# Shaping a nanobody against a putative pre-16S rRNA nuclease

How do you grip a surface where acidic side chains sit beside exposed hydrophobic groups? Covering the greasy parts releases water, but covering a charge costs energy unless it finds a partner. This is the problem posed by our target, a putative pre-16S rRNA nuclease from Candidatus Firestonebacteria.

Target sequence: MSLMGIDYGDKRIGVAITDELTGSAHPLKVIQNAVGIREIKKLAEEYGNVEKFVVGMPYNLKSEVAFKAKQVLLWIDKLKKEVNIPVETWDERFSTSEAKDILINADVSRKKRKEVIDKMAACIILQSYVDAQKSGKKGF

Starting nanobody: EVQLVESGGGQVETGGSLRLSCQASGSVSSIVYMAWFRQRPGKEREFVATILIDDGVTTYGSSVKGRFTISRDNAKSTVYLQMNSLKPEDTAVYYCYARQKRRQSWGQGTQVTVSS

All structures and binding effects here are computed rather than measured, and may be mistaken. Numbering runs sequentially along each chain, without an antibody scheme. Each design is built on, and compared with, the best so far: the incumbent.

## Design 1

Q: In the binder's CDR2, Thr58 only grazes target Asn105. What is the predicted effect on binding of changing threonine 58 to isoleucine?

A: Neutral, so the incumbent stays. Ile58 makes no lasting target contact, and binder Lys65 leaves target Asp101. Position 58 seems to contribute little directly.

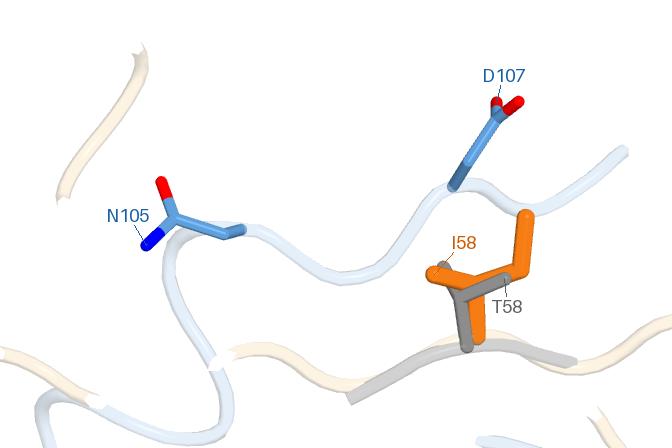
Threonine 58 to isoleucine, with the old side chain gray, the new one orange, and target Asn105 and Asp107 blue. Throughout, dashed lines are the polar contacts of just the one model drawn; only those that persist from model to model count as bonds in the text.

## Design 2

Q: Binder Leu52, in CDR2, rests against target Pro27 and Lys119. Does changing leucine 52 to arginine give a stronger binder?

A: No, it is predicted to be far weaker and is dropped. No reliable bound arrangement emerges. A long, positive side chain probably suits neither the proline ring nor the nearby lysine.

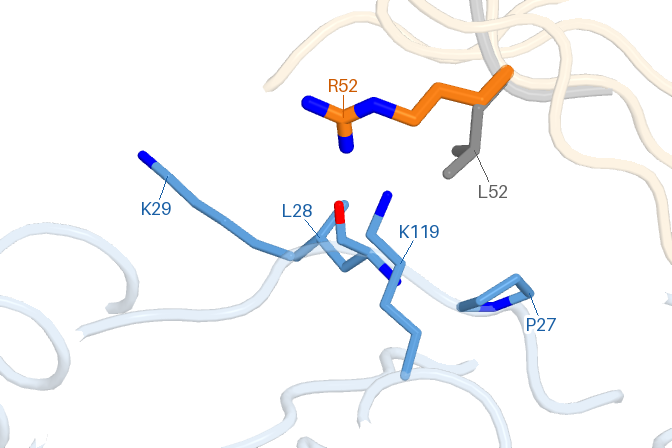
Leucine 52 to arginine, overlaid on the earlier pose beside target Pro27, Leu28, Lys29 and Lys119.

## Design 3

Q: Binder Leu52 meets target Pro27 and Lys119, while binder Val57 meets target Pro27 and Val116. Does binding get worse or better with leucine 52 to lysine plus valine 57 to isoleucine?

A: Much worse, by prediction, so neither is kept. The complex cannot be modelled with confidence. Positive charge at 52 is again a suspect, though the two changes cannot be separated.

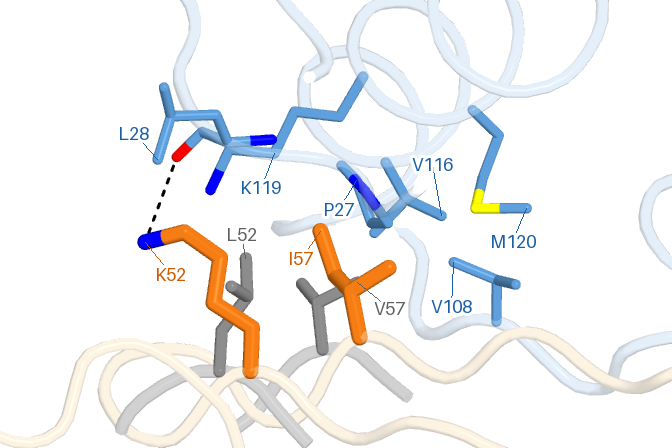
Leucine 52 to lysine and valine 57 to isoleucine, near target Pro27, Val116 and Lys119.

## Design 4

Q: Binder Thr50, in CDR2, hydrogen-bonds to target His26. Does threonine 50 to asparagine make a better, worse or equivalent binder?

A: A better binder, as modelled, and the new incumbent. Asn50 lies against His26, without a hydrogen bond in this model. Its flat amide may fit the ring better, but the contacts do not clearly explain the gain.

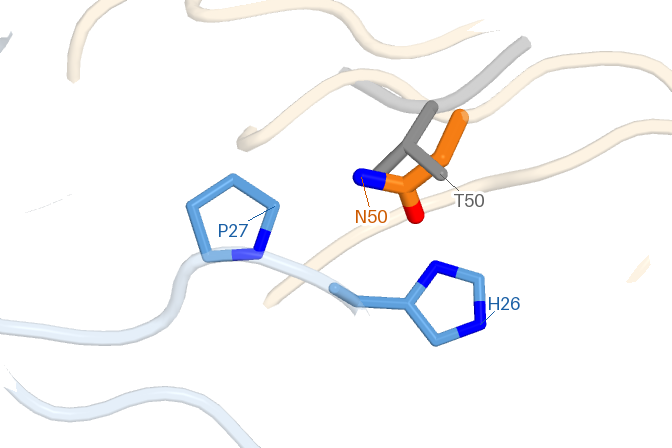
Threonine 50 to asparagine, beside target His26 and Pro27.

## Design 5

Q: Binder Leu52 now sits on target Pro27 and Leu28. Does changing leucine 52 to valine cost affinity?

A: Yes, predicted affinity is lost, and leucine stays. Val52 keeps Pro27 but misses Leu28, although binder Asn50 gains a hydrogen bond to target His26. Valine is probably too short to fill the space.

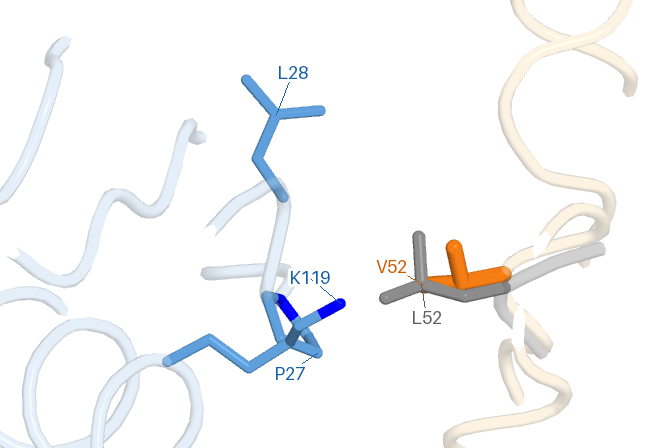
Leucine 52 to valine, with target Pro27, Leu28 and Lys119.

## Design 6

Q: Binder Leu52 touches target Pro27 and Leu28, while binder Gly56 has no stable target contact. Does leucine 52 to phenylalanine plus glycine 56 to leucine improve or worsen binding?

A: It greatly worsens predicted binding, and both are discarded. No dependable pose appears. The ring may be too bulky, or CDR2 may need glycine's backbone freedom.

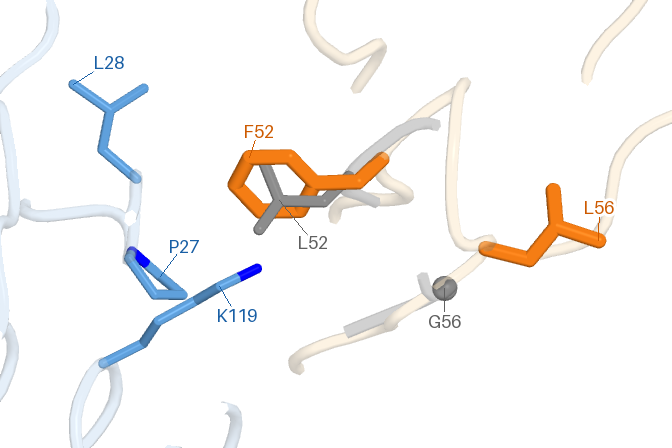
Leucine 52 to phenylalanine and glycine 56 to leucine, with target Pro27, Leu28 and Lys119.

## Design 7

Q: Binder Lys101, in CDR3, lies along target Glu46 and Tyr47 and forms a salt bridge with Glu46. What is the effect of lysine 101 to proline?

A: Strongly negative, in the prediction, so lysine remains. Pro101 touches both residues but has no charge to pair. New hydrogen bonds, from binder Asn50 to target His26 and binder Arg102 to the target's Glu46 backbone, do not compensate. Losing the salt bridge is the likely cost.

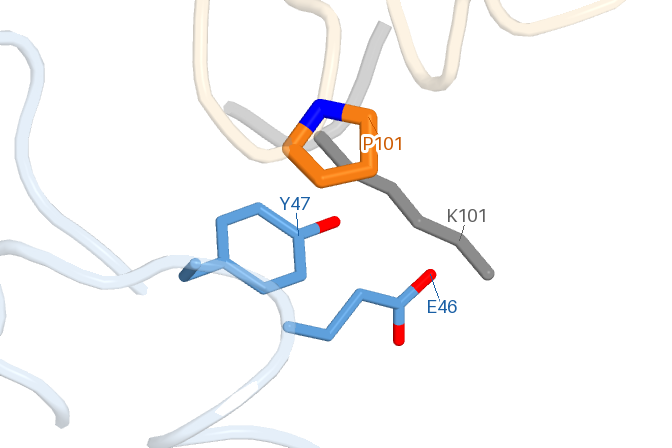
Lysine 101 to proline, beside target Glu46 and Tyr47.

## Design 8

Q: Binder Arg99, in CDR3, lightly brushes target Ser2, Ile17, Thr18, Glu20 and Tyr47. Is the arginine 99 to leucine variant a stronger binder?

A: No, it is expected to be much weaker and is set aside. Its placement on the target becomes uncertain. Such faint contacts hardly explain this, but arginine may complement the acidic surroundings or support the loop.

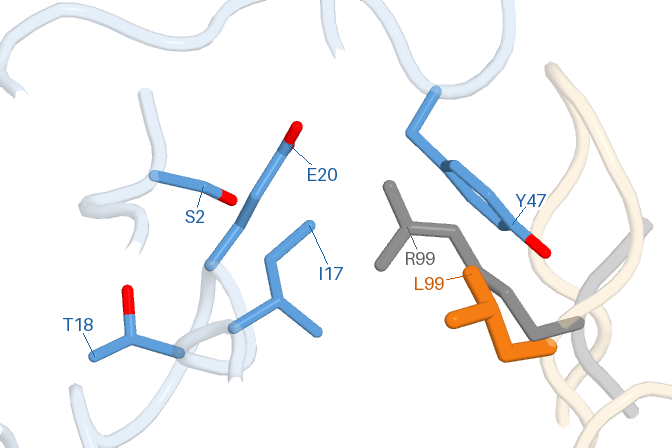
Arginine 99 to leucine, among target Ser2, Ile17, Thr18, Glu20 and Tyr47.

## Design 9

Q: Binder Gln104, in CDR3, hydrogen-bonds to target Glu20. Can you tell whether binding gets worse or better with glutamine 104 to glutamate?

A: Better, the prediction says, and this becomes the incumbent. Glu104 rests on Glu20 and hydrogen-bonds to its backbone, despite the like charges of target Asp19 and Glu20. Binder Tyr97 now meets Asp19, and binder Arg99 and Asn50 gain hydrogen bonds to the target's Thr18 backbone and His26, respectively. A better-seated loop plausibly outweighs the repulsion.

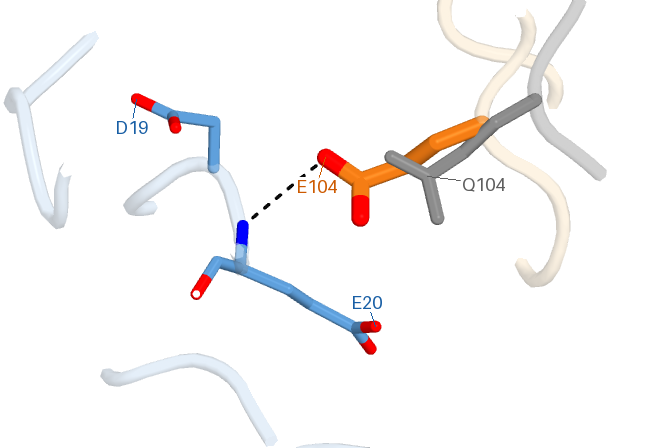
Glutamine 104 to glutamate, beside target Asp19 and Glu20.

## Design 10

Q: Binder Lys101 still pairs with target Glu46 and leans on target Tyr47. How would you rate lysine 101 to asparagine: better, worse or equivalent?

A: A far worse binder, as computed, and it is not kept. No trustworthy complex results. Short, neutral asparagine cannot form the salt bridge, which probably explains the loss.

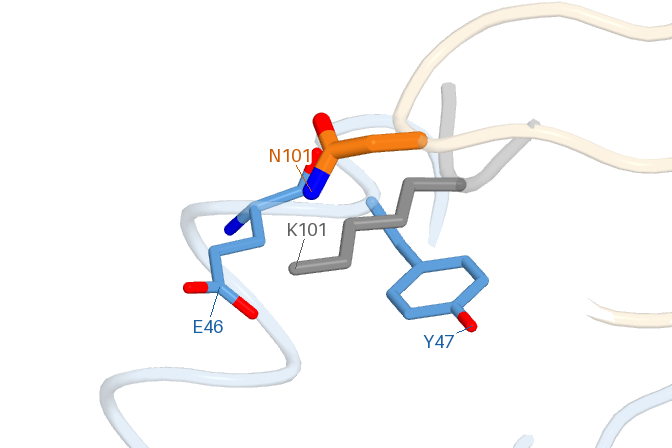
Lysine 101 to asparagine, overlaid on the earlier pose beside target Glu46 and Tyr47.

## Design 11

Q: Binder Glu104 holds the backbone of target Glu20, close to target Asp19. Does the glutamate 104 to arginine variant lose affinity?

A: Yes, modelled affinity falls sharply, so glutamate stays. Arg104 forms salt bridges with both acids and touches target Leu21, and binder Tyr97 hydrogen-bonds to Asp19. However, in the binder's framework, Phe37 loses Asp19, while Arg45 and Trp106 lose Leu21. The charge pairs apparently come at the expense of more valuable packing.

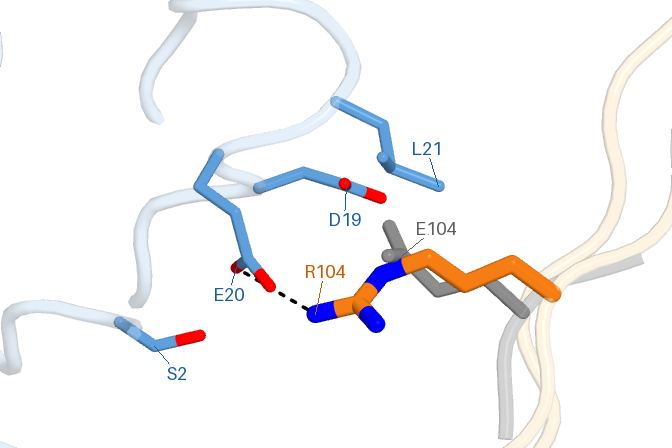
Glutamate 104 to arginine, with target Ser2, Asp19, Glu20 and Leu21.

## Design 12

Q: Binder Glu104 lies against target Glu20 and bonds to its backbone. Does glutamate 104 to aspartate improve or worsen binding?

A: It worsens computed binding, and the incumbent stands. Asp104 has no persistent target contact. Binder Tyr97 loses target Asp19, binder Arg99 loses its bond to target Thr18, and binder Arg102 shifts its packing from target Tyr47 to Glu46. With the charge unchanged, reach appears to be what matters.

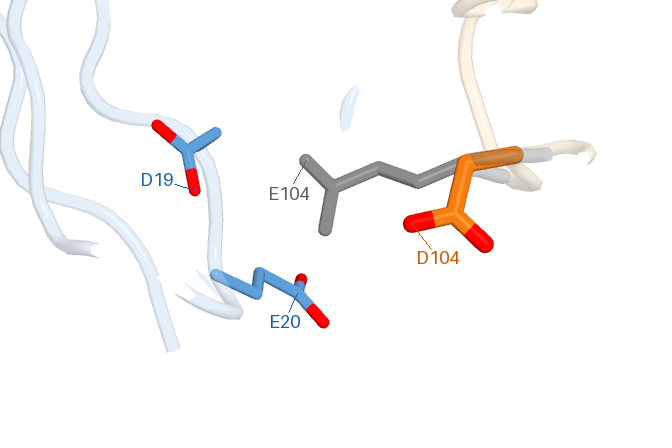
Glutamate 104 to aspartate, beside target Asp19 and Glu20.

## Design 13

Q: Binder Lys101 engages target Glu46 and Tyr47, and binder Glu104 engages target Glu20. What is the effect of lysine 101 to methionine plus glutamate 104 to histidine?

A: Predicted to be strongly negative, so both are dropped. The binder finds no convincing position. Methionine forfeits the salt bridge and histidine may miss the backbone bond; either could be responsible.

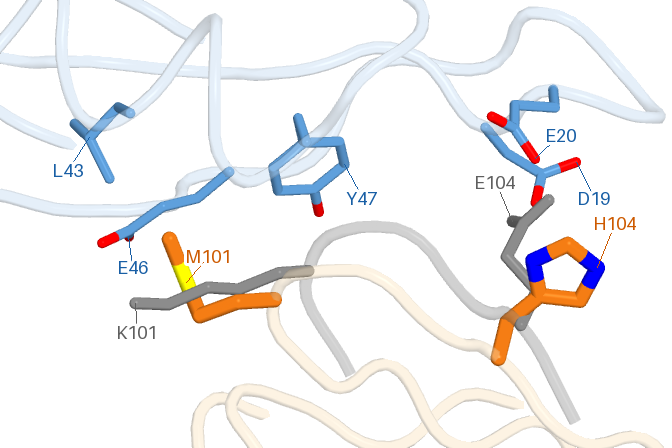
Lysine 101 to methionine and glutamate 104 to histidine, with target Asp19, Glu20, Glu46 and Tyr47.

## Design 14

Q: Binder Tyr33, in CDR1, rests on target His26, while binder Thr58 skims target Asn105, Ala106 and Met120. Does tyrosine 33 to phenylalanine plus threonine 58 to serine make a stronger binder?

A: Yes, it is predicted to be stronger, and both changes enter the incumbent. Phe33 keeps His26 and adds target Ile17 and Leu28, while Ser58 just grazes target Ile102. Removing the hydroxyl may let the ring settle among hydrophobic neighbours, but neither change is tested alone.

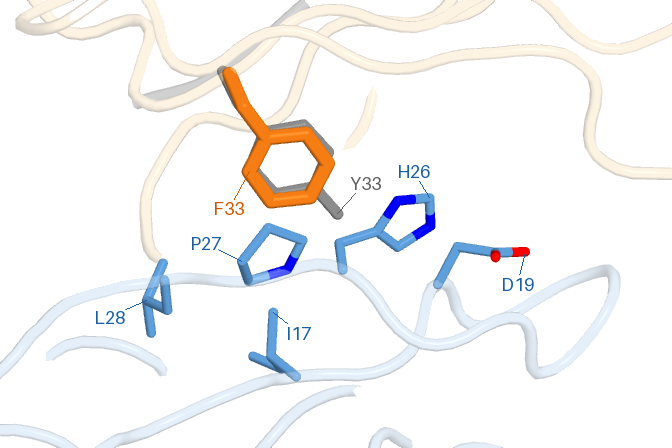
Tyrosine 33 to phenylalanine, near target Ile17, His26 and Leu28.

## Design 15

Q: Binder Arg102, in CDR3, hydrogen-bonds to the target's Glu45 backbone and covers target Glu46 and Tyr47. Is binding worse or better with arginine 102 to tyrosine?

A: Worse, by prediction, so arginine is retained. Tyr102 only brushes target Glu46, Tyr47 and Asn49. The rigid, neutral ring probably cannot reproduce arginine's flexible reach to the backbone.

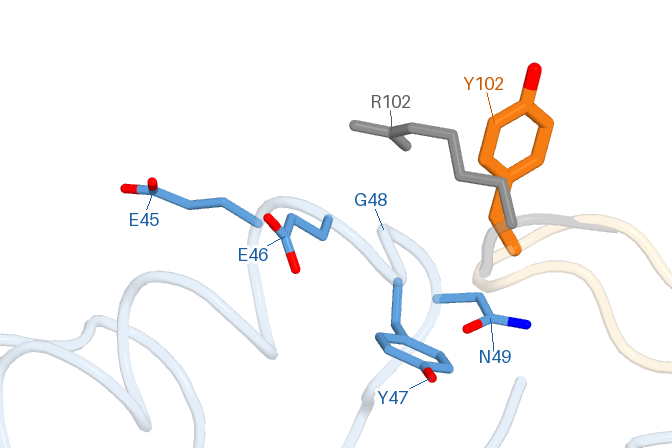
Arginine 102 to tyrosine, near target Glu45, Glu46, Tyr47 and Asn49.

## Design 16

Q: Binder Tyr97, in CDR3, sits against target Asp19. Is the tyrosine 97 to phenylalanine variant better, worse or equivalent?

A: Equivalent, as modelled, and the incumbent stays. Phe97 keeps that contact, while binder Glu104 is no longer close to Asp19. The ring seems sufficient without its hydroxyl.

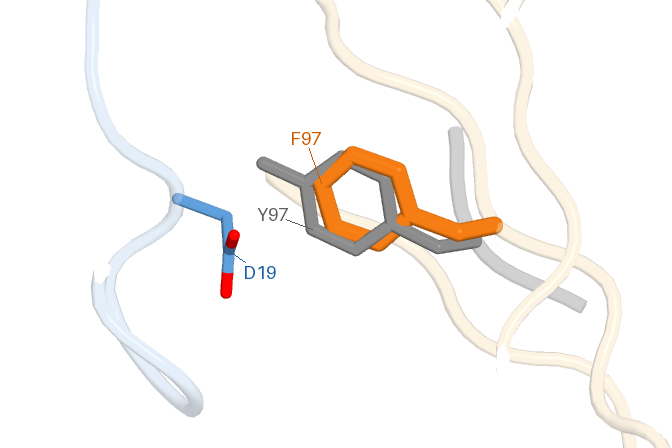
Tyrosine 97 to phenylalanine, beside target Asp19.

## What this target wants

Design 14 is the best overall, with a confidently modelled interface and far better predicted binding than the start. It carries tyrosine 33 to phenylalanine, threonine 50 to asparagine, threonine 58 to serine and glutamine 104 to glutamate.

Final sequence: EVQLVESGGGQVETGGSLRLSCQASGSVSSIVFMAWFRQRPGKEREFVANILIDDGVSTYGSSVKGRFTISRDNAKSTVYLQMNSLKPEDTAVYYCYARQKRRESWGQGTQVTVSS

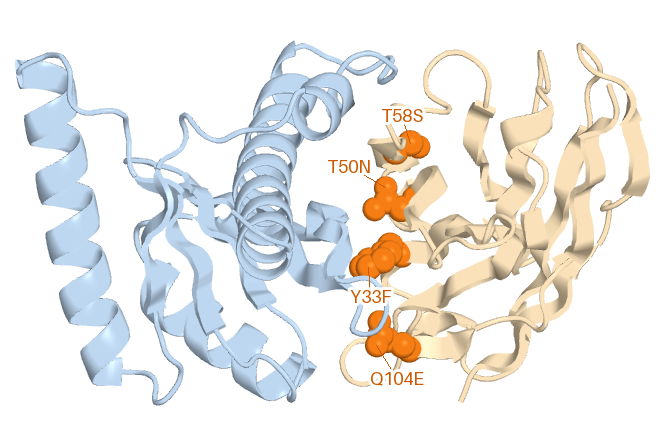
The final complex, with the target pale blue, the binder pale orange and side chains that differ from the start as orange spheres.

Around target His26, Pro27 and Leu28, the predictions favor uncharged, closely fitting binder residues: asparagine at 50, leucine at 52 and phenylalanine at 33, the last tested only alongside Ser58. At target Glu45, Glu46 and Tyr47, they favor long, positive side chains, with binder Lys101 supplying a salt bridge and Arg102 a backbone hydrogen bond.

Along target Thr18 to Leu21, they favor backbone hydrogen bonds from binder Arg99 and Glu104, with the framework packing of Phe37, Arg45 and Trp106 intact. Binder positions 58 and 97 appear to tolerate modest changes.

The predictions argue against charging or shortening binder position 52, removing the positive residues at 99, 101 or 102, and shortening or reversing the charge of Glu104. On this surface, a new salt bridge is a poor trade if it displaces the packing around it.